The target is the archaeal CRISPR-associated endoribonuclease Cas2.

Target sequence: MYLIIVYDVGVERLDAVRQYLKTQLTWIQNSVFEGPATPSQLAAIKKTLSELIDKTNDSIIFYILRNKKVMKKKTLGVTKGTISNIL

Starting minibinder: MEEEEEEEIEEAVEEFRRTLEKQIDEVPKLEDMSPKETLEEVLKIIEAAFKEFGIDVEIEQIFGEDPSPKNVKRFVKAILKSGVLVFRRLMQ

Structure prediction before any mutation:
Amino acid sequence: MYLIIVYDVGVERLDAVRQYLKTQLTWIQNSVFEGPATPSQLAAIKKTLSELIDKTNDSIIFYILRNKKVMKKKTLGVTKGTISNIL
Amino acid sequence: MEEEEEEEIEEAVEEFRRTLEKQIDEVPKLEDMSPKETLEEVLKIIEAAFKEFGIDVEIEQIFGEDPSPKNVKRFVKAILKSGVLVFRRLMQ
Repeated sequence: MYLIIVYDVGVERLDAVRQYLKTQLTWIQNSVFEGPATPSQLAAIKKTLSELIDKTNDSIIFYILRNKKVMKKKTLGVTKGTISNIL
Repeated sequence: MEEEEEEEIEEAVEEFRRTLEKQIDEVPKLEDMSPKETLEEVLKIIEAAFKEFGIDVEIEQIFGEDPSPKNVKRFVKAILKSGVLVFRRLMQ
């Protein structure tokens, strides 16, 4: 599977979250990490992050892609909409 | 050529954003929901929007077992912003 993780955590917890995610995934931009993962790795990441955050004030959002689906192709004359066969 | 591709990506991103905004506006029961229910509904809306664009994604959020009511609006905004950000990332 492929993970994209976006987080919104208080400044006092940012370093702990960031340092942990650097050991697991690739930094993309502020508050965004991504990369391939196994189901057991995802479970470990969720558990560790749950221990690092303030569950009342912090948010971490996981985008889980199990299959790389055909995304909209934005090449010249490319179809749009439902990943359709239009043009 | 690269400028044309970037313009097409930004057009798709804007269409995605408008789709999210319309779907959020069509949920008249948000103010009757608990904080947790509200956040879960927003995640479902984003998953549905991704599916309209042919992208199957599962979205999970880690928030405490007892999310604070005062934070619901902030979390909704963060979740929506993250959806647009991730959509743009996937189009690149």

All structures and binding outcomes here were computed, not measured experimentally.

## Mutant 1: I59L/G83Y

I59L/G83Y was predicted to be a regression from the incumbent (the best design so far, here the starting one). Leu59 on the binder's strand still lay against target Tyr63, and Tyr83 in helix 3 kept its backbone hydrogen bond to that residue. Binder Ile62 traded target Lys46 for Lys55, and binder Leu90 lost Met71. Replacing a glycine with a large ring may have crowded the interface.

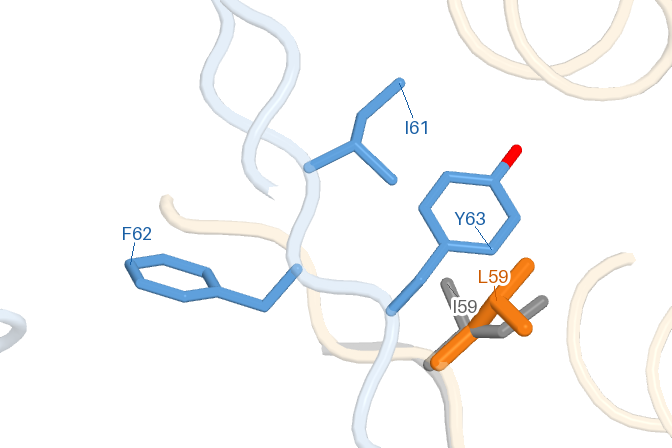
I59L beside target Ile61, Phe62 and Tyr63, with the old side chain gray, the new one orange and the target's residues blue. The close-ups each come from a single predicted structure, whose polar contacts are dashed; only those that persist from model to model count as bonds in the text.

## Mutant 2: F53Y/L90I

With F53Y/L90I, predicted affinity was maintained. In helix 2, binder Phe53 had no stable target contact, and tyrosine only grazed target Met71. In helix 3, Leu90 had touched target Ile4, Leu65 and Met71, while the beta-branched isoleucine kept only Leu65, so the full set seemed dispensable.

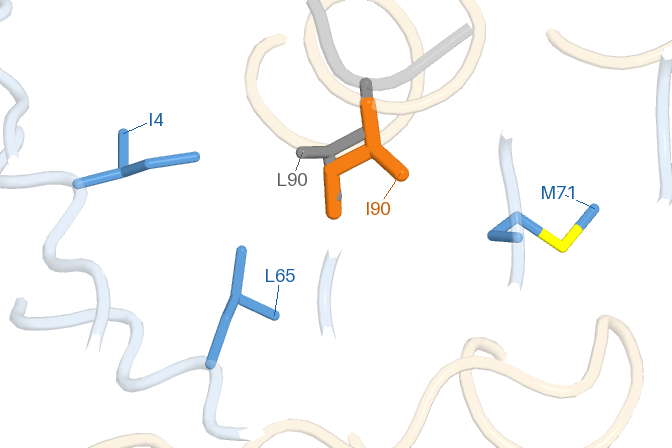
L90I with target Ile4, Leu65 and Met71.

## Mutant 3: E15S/G64F

The E15S/G64F variant was expected to bind about as well as the incumbent. Binder position 15, in helix 1, made no lasting contact either way. Loop residue Gly64 gave up a backbone hydrogen bond to target Lys55, while its replacement rested against Lys55 and Thr56, and binder Phe63 gained target Ser59. The added packing may have offset the lost bond.

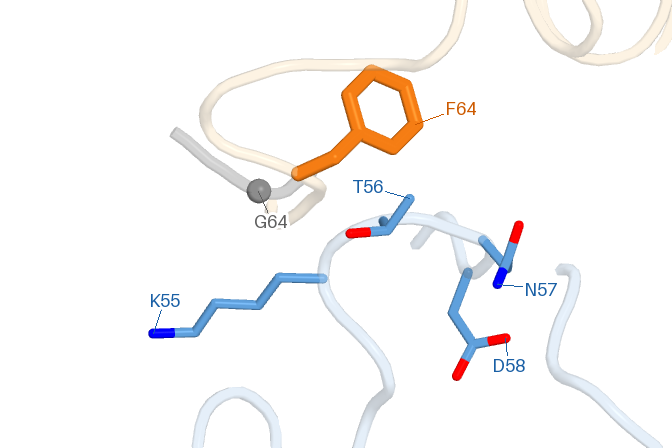
G64F with target Lys55, Thr56, Asn57 and Asp58.

## Mutant 4: E58D/V86W

E58D/V86W brought a steep decline in predicted affinity. On the binder's strand, Asp58 preserved both the backbone bond to target Ile64 and the salt bridge to Arg66. In helix 3, Trp86 kept valine's partners, target Ile4 and Tyr63, and added Tyr2, but binder Arg89 lost target Ile28 and binder Leu90 lost Leu65. The bulky indole plausibly displaced its neighbors, though it was never tested alone.

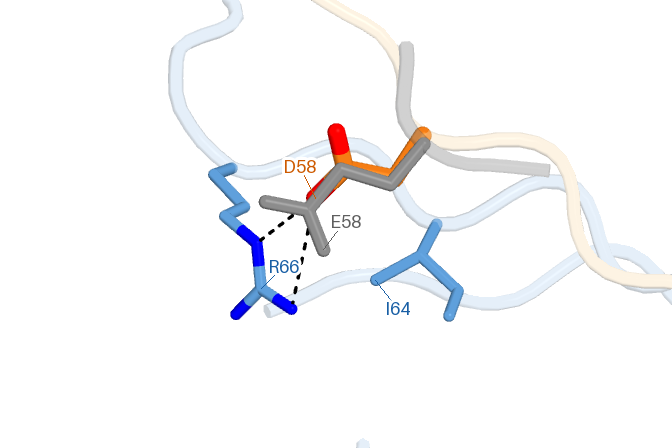
E58D with target Ile64 and Arg66.

## Mutant 5: D56Y/L90M

Swapping in D56Y/L90M left modelled binding much like the incumbent's. Binder loop residue 56 only brushed target Leu65, whether as aspartate or tyrosine. Met90 held target Leu65 and Met71 but let go of Ile4, again suggesting that this position accepted different hydrophobic shapes.

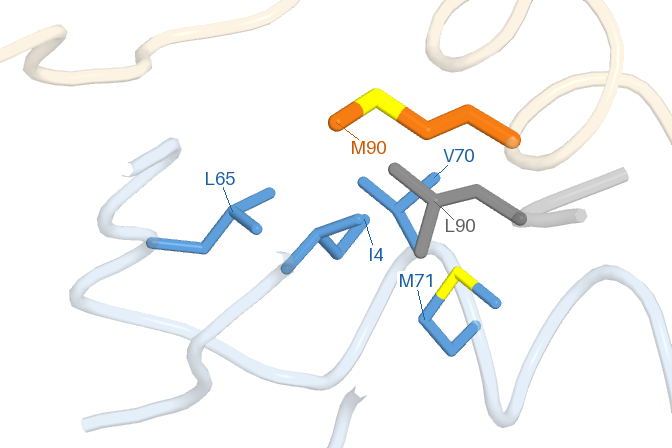
L90M with target Ile4, Leu65, Val70 and Met71.

## Mutant 6: G64V/F75Y

G64V/F75Y produced no real change in predicted binding. Binder Val64 lost glycine's backbone bond and only skimmed target Lys55 and Asp58. In helix 3, Phe75 had lain against target Asn57, Asp58 and Ser59; tyrosine kept Ser59 and hydrogen-bonded to the Thr56 backbone, a reasonable fit for this polar loop. Binder Glu58's salt bridge and Leu90's contact with target Met71 disappeared without an evident net cost.

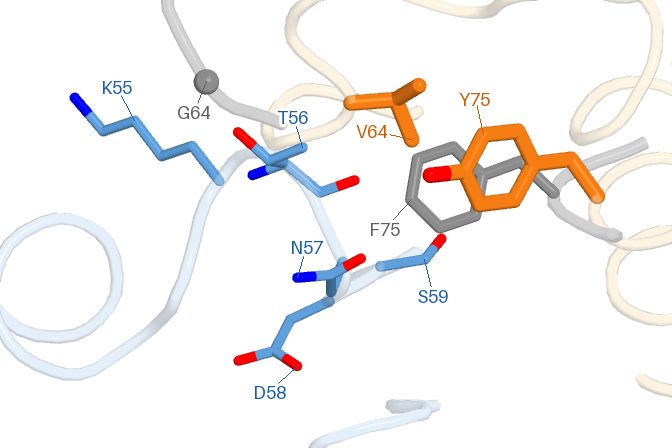
F75Y and G64V with target residues Lys55 through Ser59.

## Mutant 7: E8A/F50Q

With E8A/F50Q, predicted affinity worsened. In helix 1, binder position 8 lost only a glancing contact with target Lys74. In helix 2, Phe50 had sat against target Tyr63, which glutamine hardly reached, and binder Glu58's salt bridge also went. Losing the aromatic packing seemed the likeliest cause.

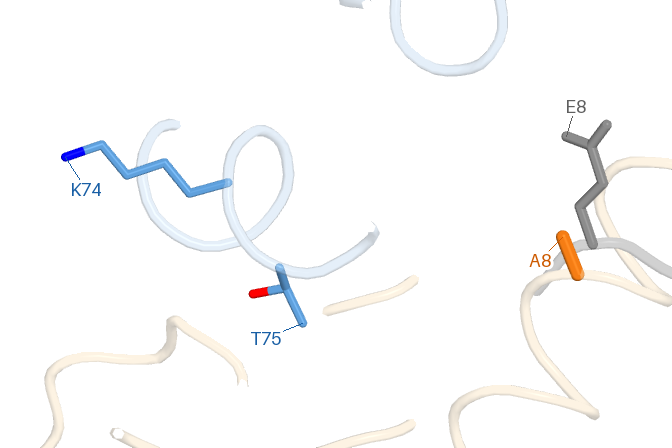
E8A with target Lys74 and Thr75.

## Mutant 8: E8L/E58K

The E8L/E58K variant was predicted to bind more tightly than the incumbent and replaced it. Binder Leu8 grazed target Leu76 instead of Lys74. Lys58 gave up the salt bridge to target Arg66 but kept the backbone bond to Ile64 and now also leaned on that residue, as lysine's long hydrocarbon stem allows.

Elsewhere, binder Met91 gained target Thr75, binder Leu90 lost Met71, and binder Arg89 came near the like-charged Lys68. Nonpolar packing may have outweighed the poorer electrostatics, but neither mutation was isolated.

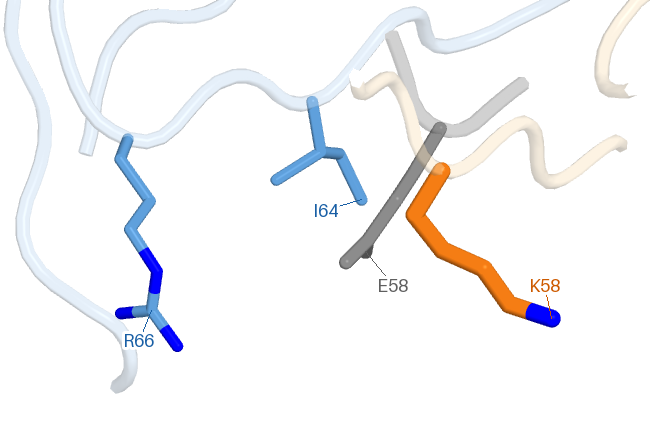
E58K with target Ile64 and Arg66.

## Mutant 9: E15N/F53P

For E15N/F53P, predicted affinity fell far below the new incumbent's. In that design, binder Glu15 brushed target Thr79 and Ile83, and binder Phe53 rested on Thr75. The mutant could not be placed reliably, so its contacts were unknown. Proline lacks the amide hydrogen used in helical bonding and may have disrupted helix 2.

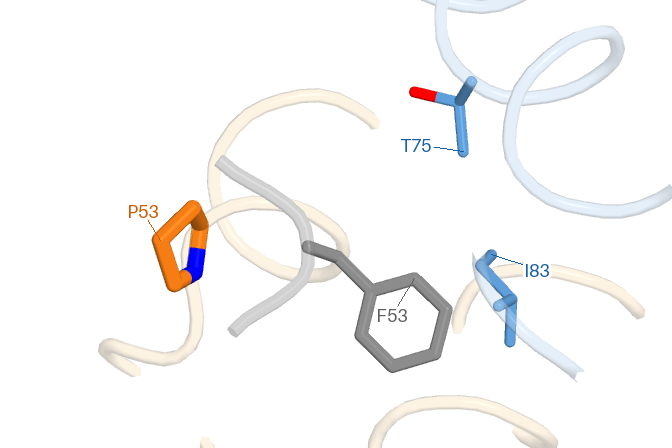
F53P laid onto the earlier design's pose, with target Thr75 and Ile83.

## Mutant 10: F50Y/I59R

Swapping in F50Y/I59R gave a weaker predicted binder. Binder Tyr50 still met target Tyr63, but Arg59 abandoned it and only grazed Phe62, while binder Glu60 picked up Phe62. A charged side chain probably suited this hydrophobic stretch of strand poorly, although the added hydroxyl at 50 could also have contributed.

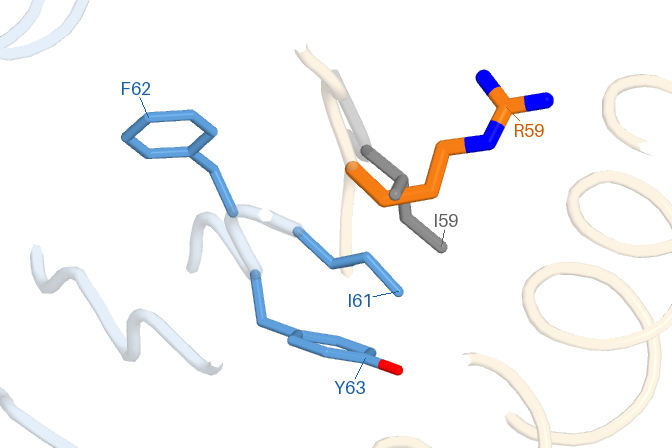
I59R with target Ile61, Phe62 and Tyr63.

## Mutant 11: L8E/R89H

L8E/R89H was computed to be about level with the incumbent. Back as glutamate, binder residue 8 formed a salt bridge with target Lys80. In helix 3, His89 replaced arginine's salt bridge to target Glu34 with a hydrogen bond and packing, shedding both the Ile28 contact and the proximity to Lys68. These trades may have balanced, and Leu8 did not appear essential.

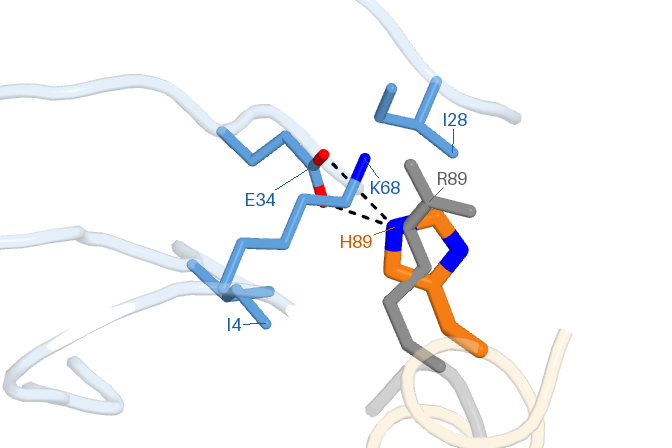
R89H with target Ile4, Ile28, Glu34 and Lys68.

## Mutant 12: E15K/I62M

With E15K/I62M, modelled affinity held steady. Binder Lys15 went beyond glutamate's faint contacts, touching target Thr82 and Ile86 and hydrogen-bonding to the Thr82 backbone. On the binder's strand, Met62 kept isoleucine's backbone bond to target Ile60 and its contacts with Lys46, Ser50, Ile53 and Phe62, adding Leu49. The extra contacts brought no apparent benefit.

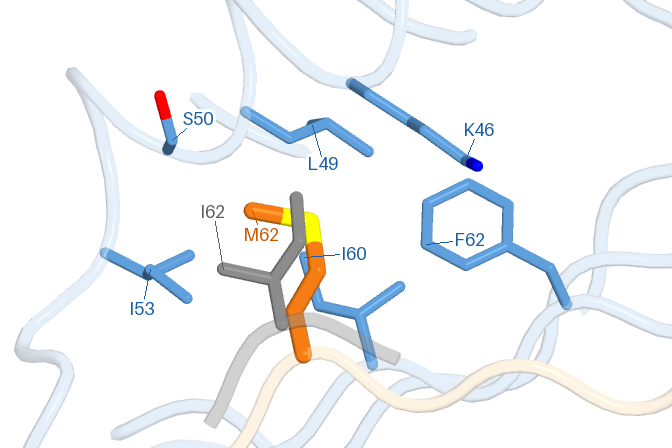
I62M with target Lys46, Leu49, Ser50, Ile53, Ile60 and Phe62.

## Mutant 13: E60L/Q61I

The E60L/Q61I variant was expected to bind more strongly and became the incumbent. Binder Leu60 lost the salt bridge to target Lys46 but kept the backbone bond to Phe62 and the contact with Ile64. Binder Ile61 settled against target Ile61, which glutamine had only skimmed.

Binder Ile62 gained target Leu49 and Ile60, and binder Gly64 added a backbone bond to Asp58, while binder Asn71 lost its bond to Thr56 and Met91 lost Leu76. Nonpolar side chains probably matched this hydrophobic target strand better, though the credit belonged to the pair.

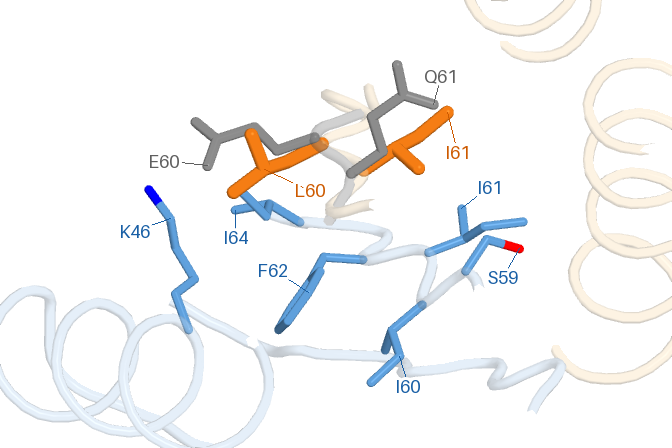
E60L and Q61I with target Lys46, Ser59, Ile60, Ile61, Phe62 and Ile64.

## Mutant 14: F53N/V57K

F53N/V57K marked a decline in predicted affinity. Binder Phe53 had rested on target Thr75 and bonded to it through the backbone; asparagine merely brushed Lys72. In the binder's loop, Lys57 replaced valine's packing against target Leu65 with faint contacts to Ile64, Leu65 and Arg66.

The pose shifted: binder Ile61 lost target Ile61, binder Ile62 lost Leu49 and Ser50, and binder Phe63 gained Ser50 and Ile53. Removing hydrophobic anchors may have let the binder slide.

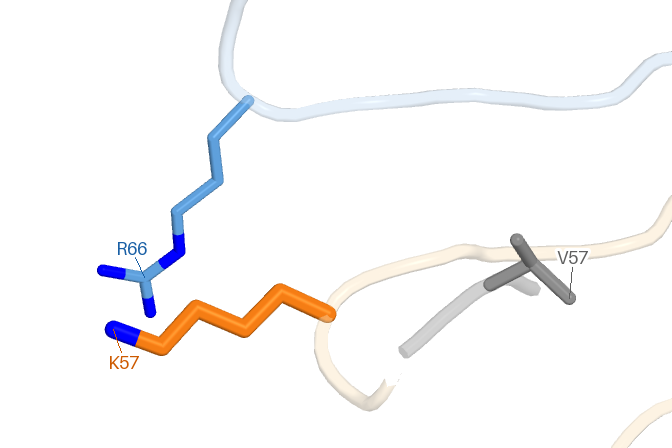
V57K near target Arg66, with the old binder laid onto the new pose.

## Mutant 15: L8Y/F50K

Swapping in L8Y/F50K made the binder far weaker in prediction. No trustworthy complex emerged to show new contacts. Binder Leu8 had only grazed target Leu76, whereas Phe50 had lain against Tyr63. Putting a charge in place of that ring was the more obvious suspect, though Tyr8 could not be excluded.

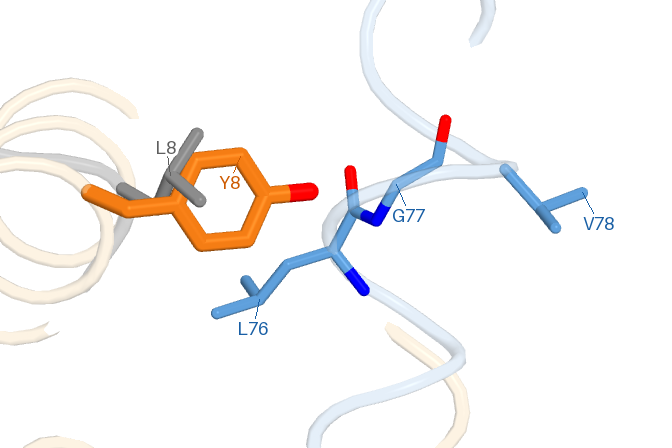
L8Y with target Leu76, Gly77 and Val78.

## Mutant 16: E52Q/M91L

E52Q/M91L was a predicted step down from the incumbent. Binder residue 52, in helix 2, had no persistent target contact in either form. At the end of helix 3, Leu91 kept methionine's backbone bond to target Lys72 and contact with Thr75, and added Leu76. Binder Asn71 regained its bond to target Thr56, but binder Ile62 lost Leu49, Ser50 and Ile60. The local contacts did not explain the decline.

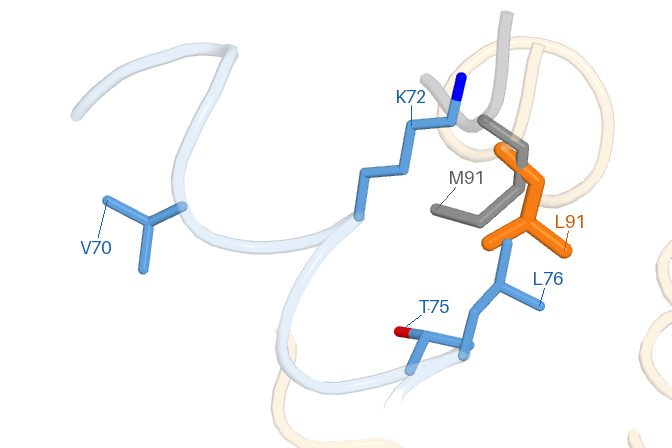
M91L with target Val70, Lys72, Thr75 and Leu76.

## What the predictions favored

The best design was mutant 13, which carried E8L/E58K/E60L/Q61I and was predicted to bind far better than the start.

Final sequence: MEEEEEELIEEAVEEFRRTLEKQIDEVPKLEDMSPKETLEEVLKIIEAAFKEFGIDVKILIIFGEDPSPKNVKRFVKAILKSGVLVFRRLMQ

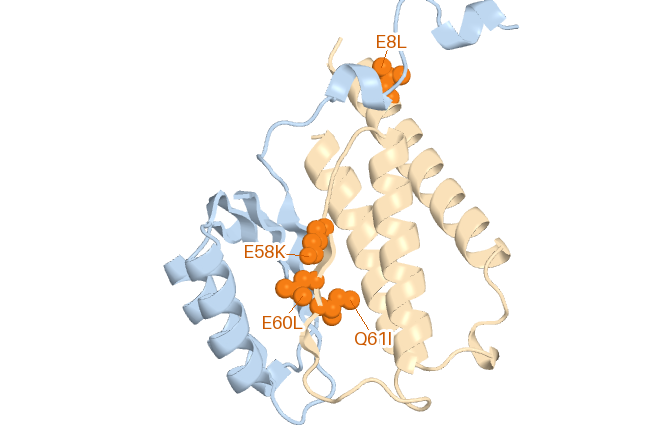
The whole final complex, with the target pale blue, the binder pale orange and the side chains that differ from the start as orange spheres.

The predictions favored a binder strand paired with the target's, with binder residues 58, 60 and 62 making backbone bonds to target Ile64, Phe62 and Ile60. Nonpolar side chains suited this strand: Ile59, Leu60, Ile61, and isoleucine or methionine at 62. The starting salt bridges at 58 and 60 were expendable.

Target Tyr63 was a hub for binder Phe50, Ile59, Ser82, Gly83 and Val86. The models favored keeping phenylalanine at 50, isoleucine at 59 and compact residues at 83 and 86. Nearby, they favored an aromatic at binder 53 and valine at 57, while 90 accepted leucine, isoleucine or methionine. Arginine or histidine at 89 could engage target Glu34.

Since mutations came in pairs, the warnings remained inferences: avoid bulk at binder 83 and 86, proline in helix 2, and polar or charged replacements at 50, 57 and 59.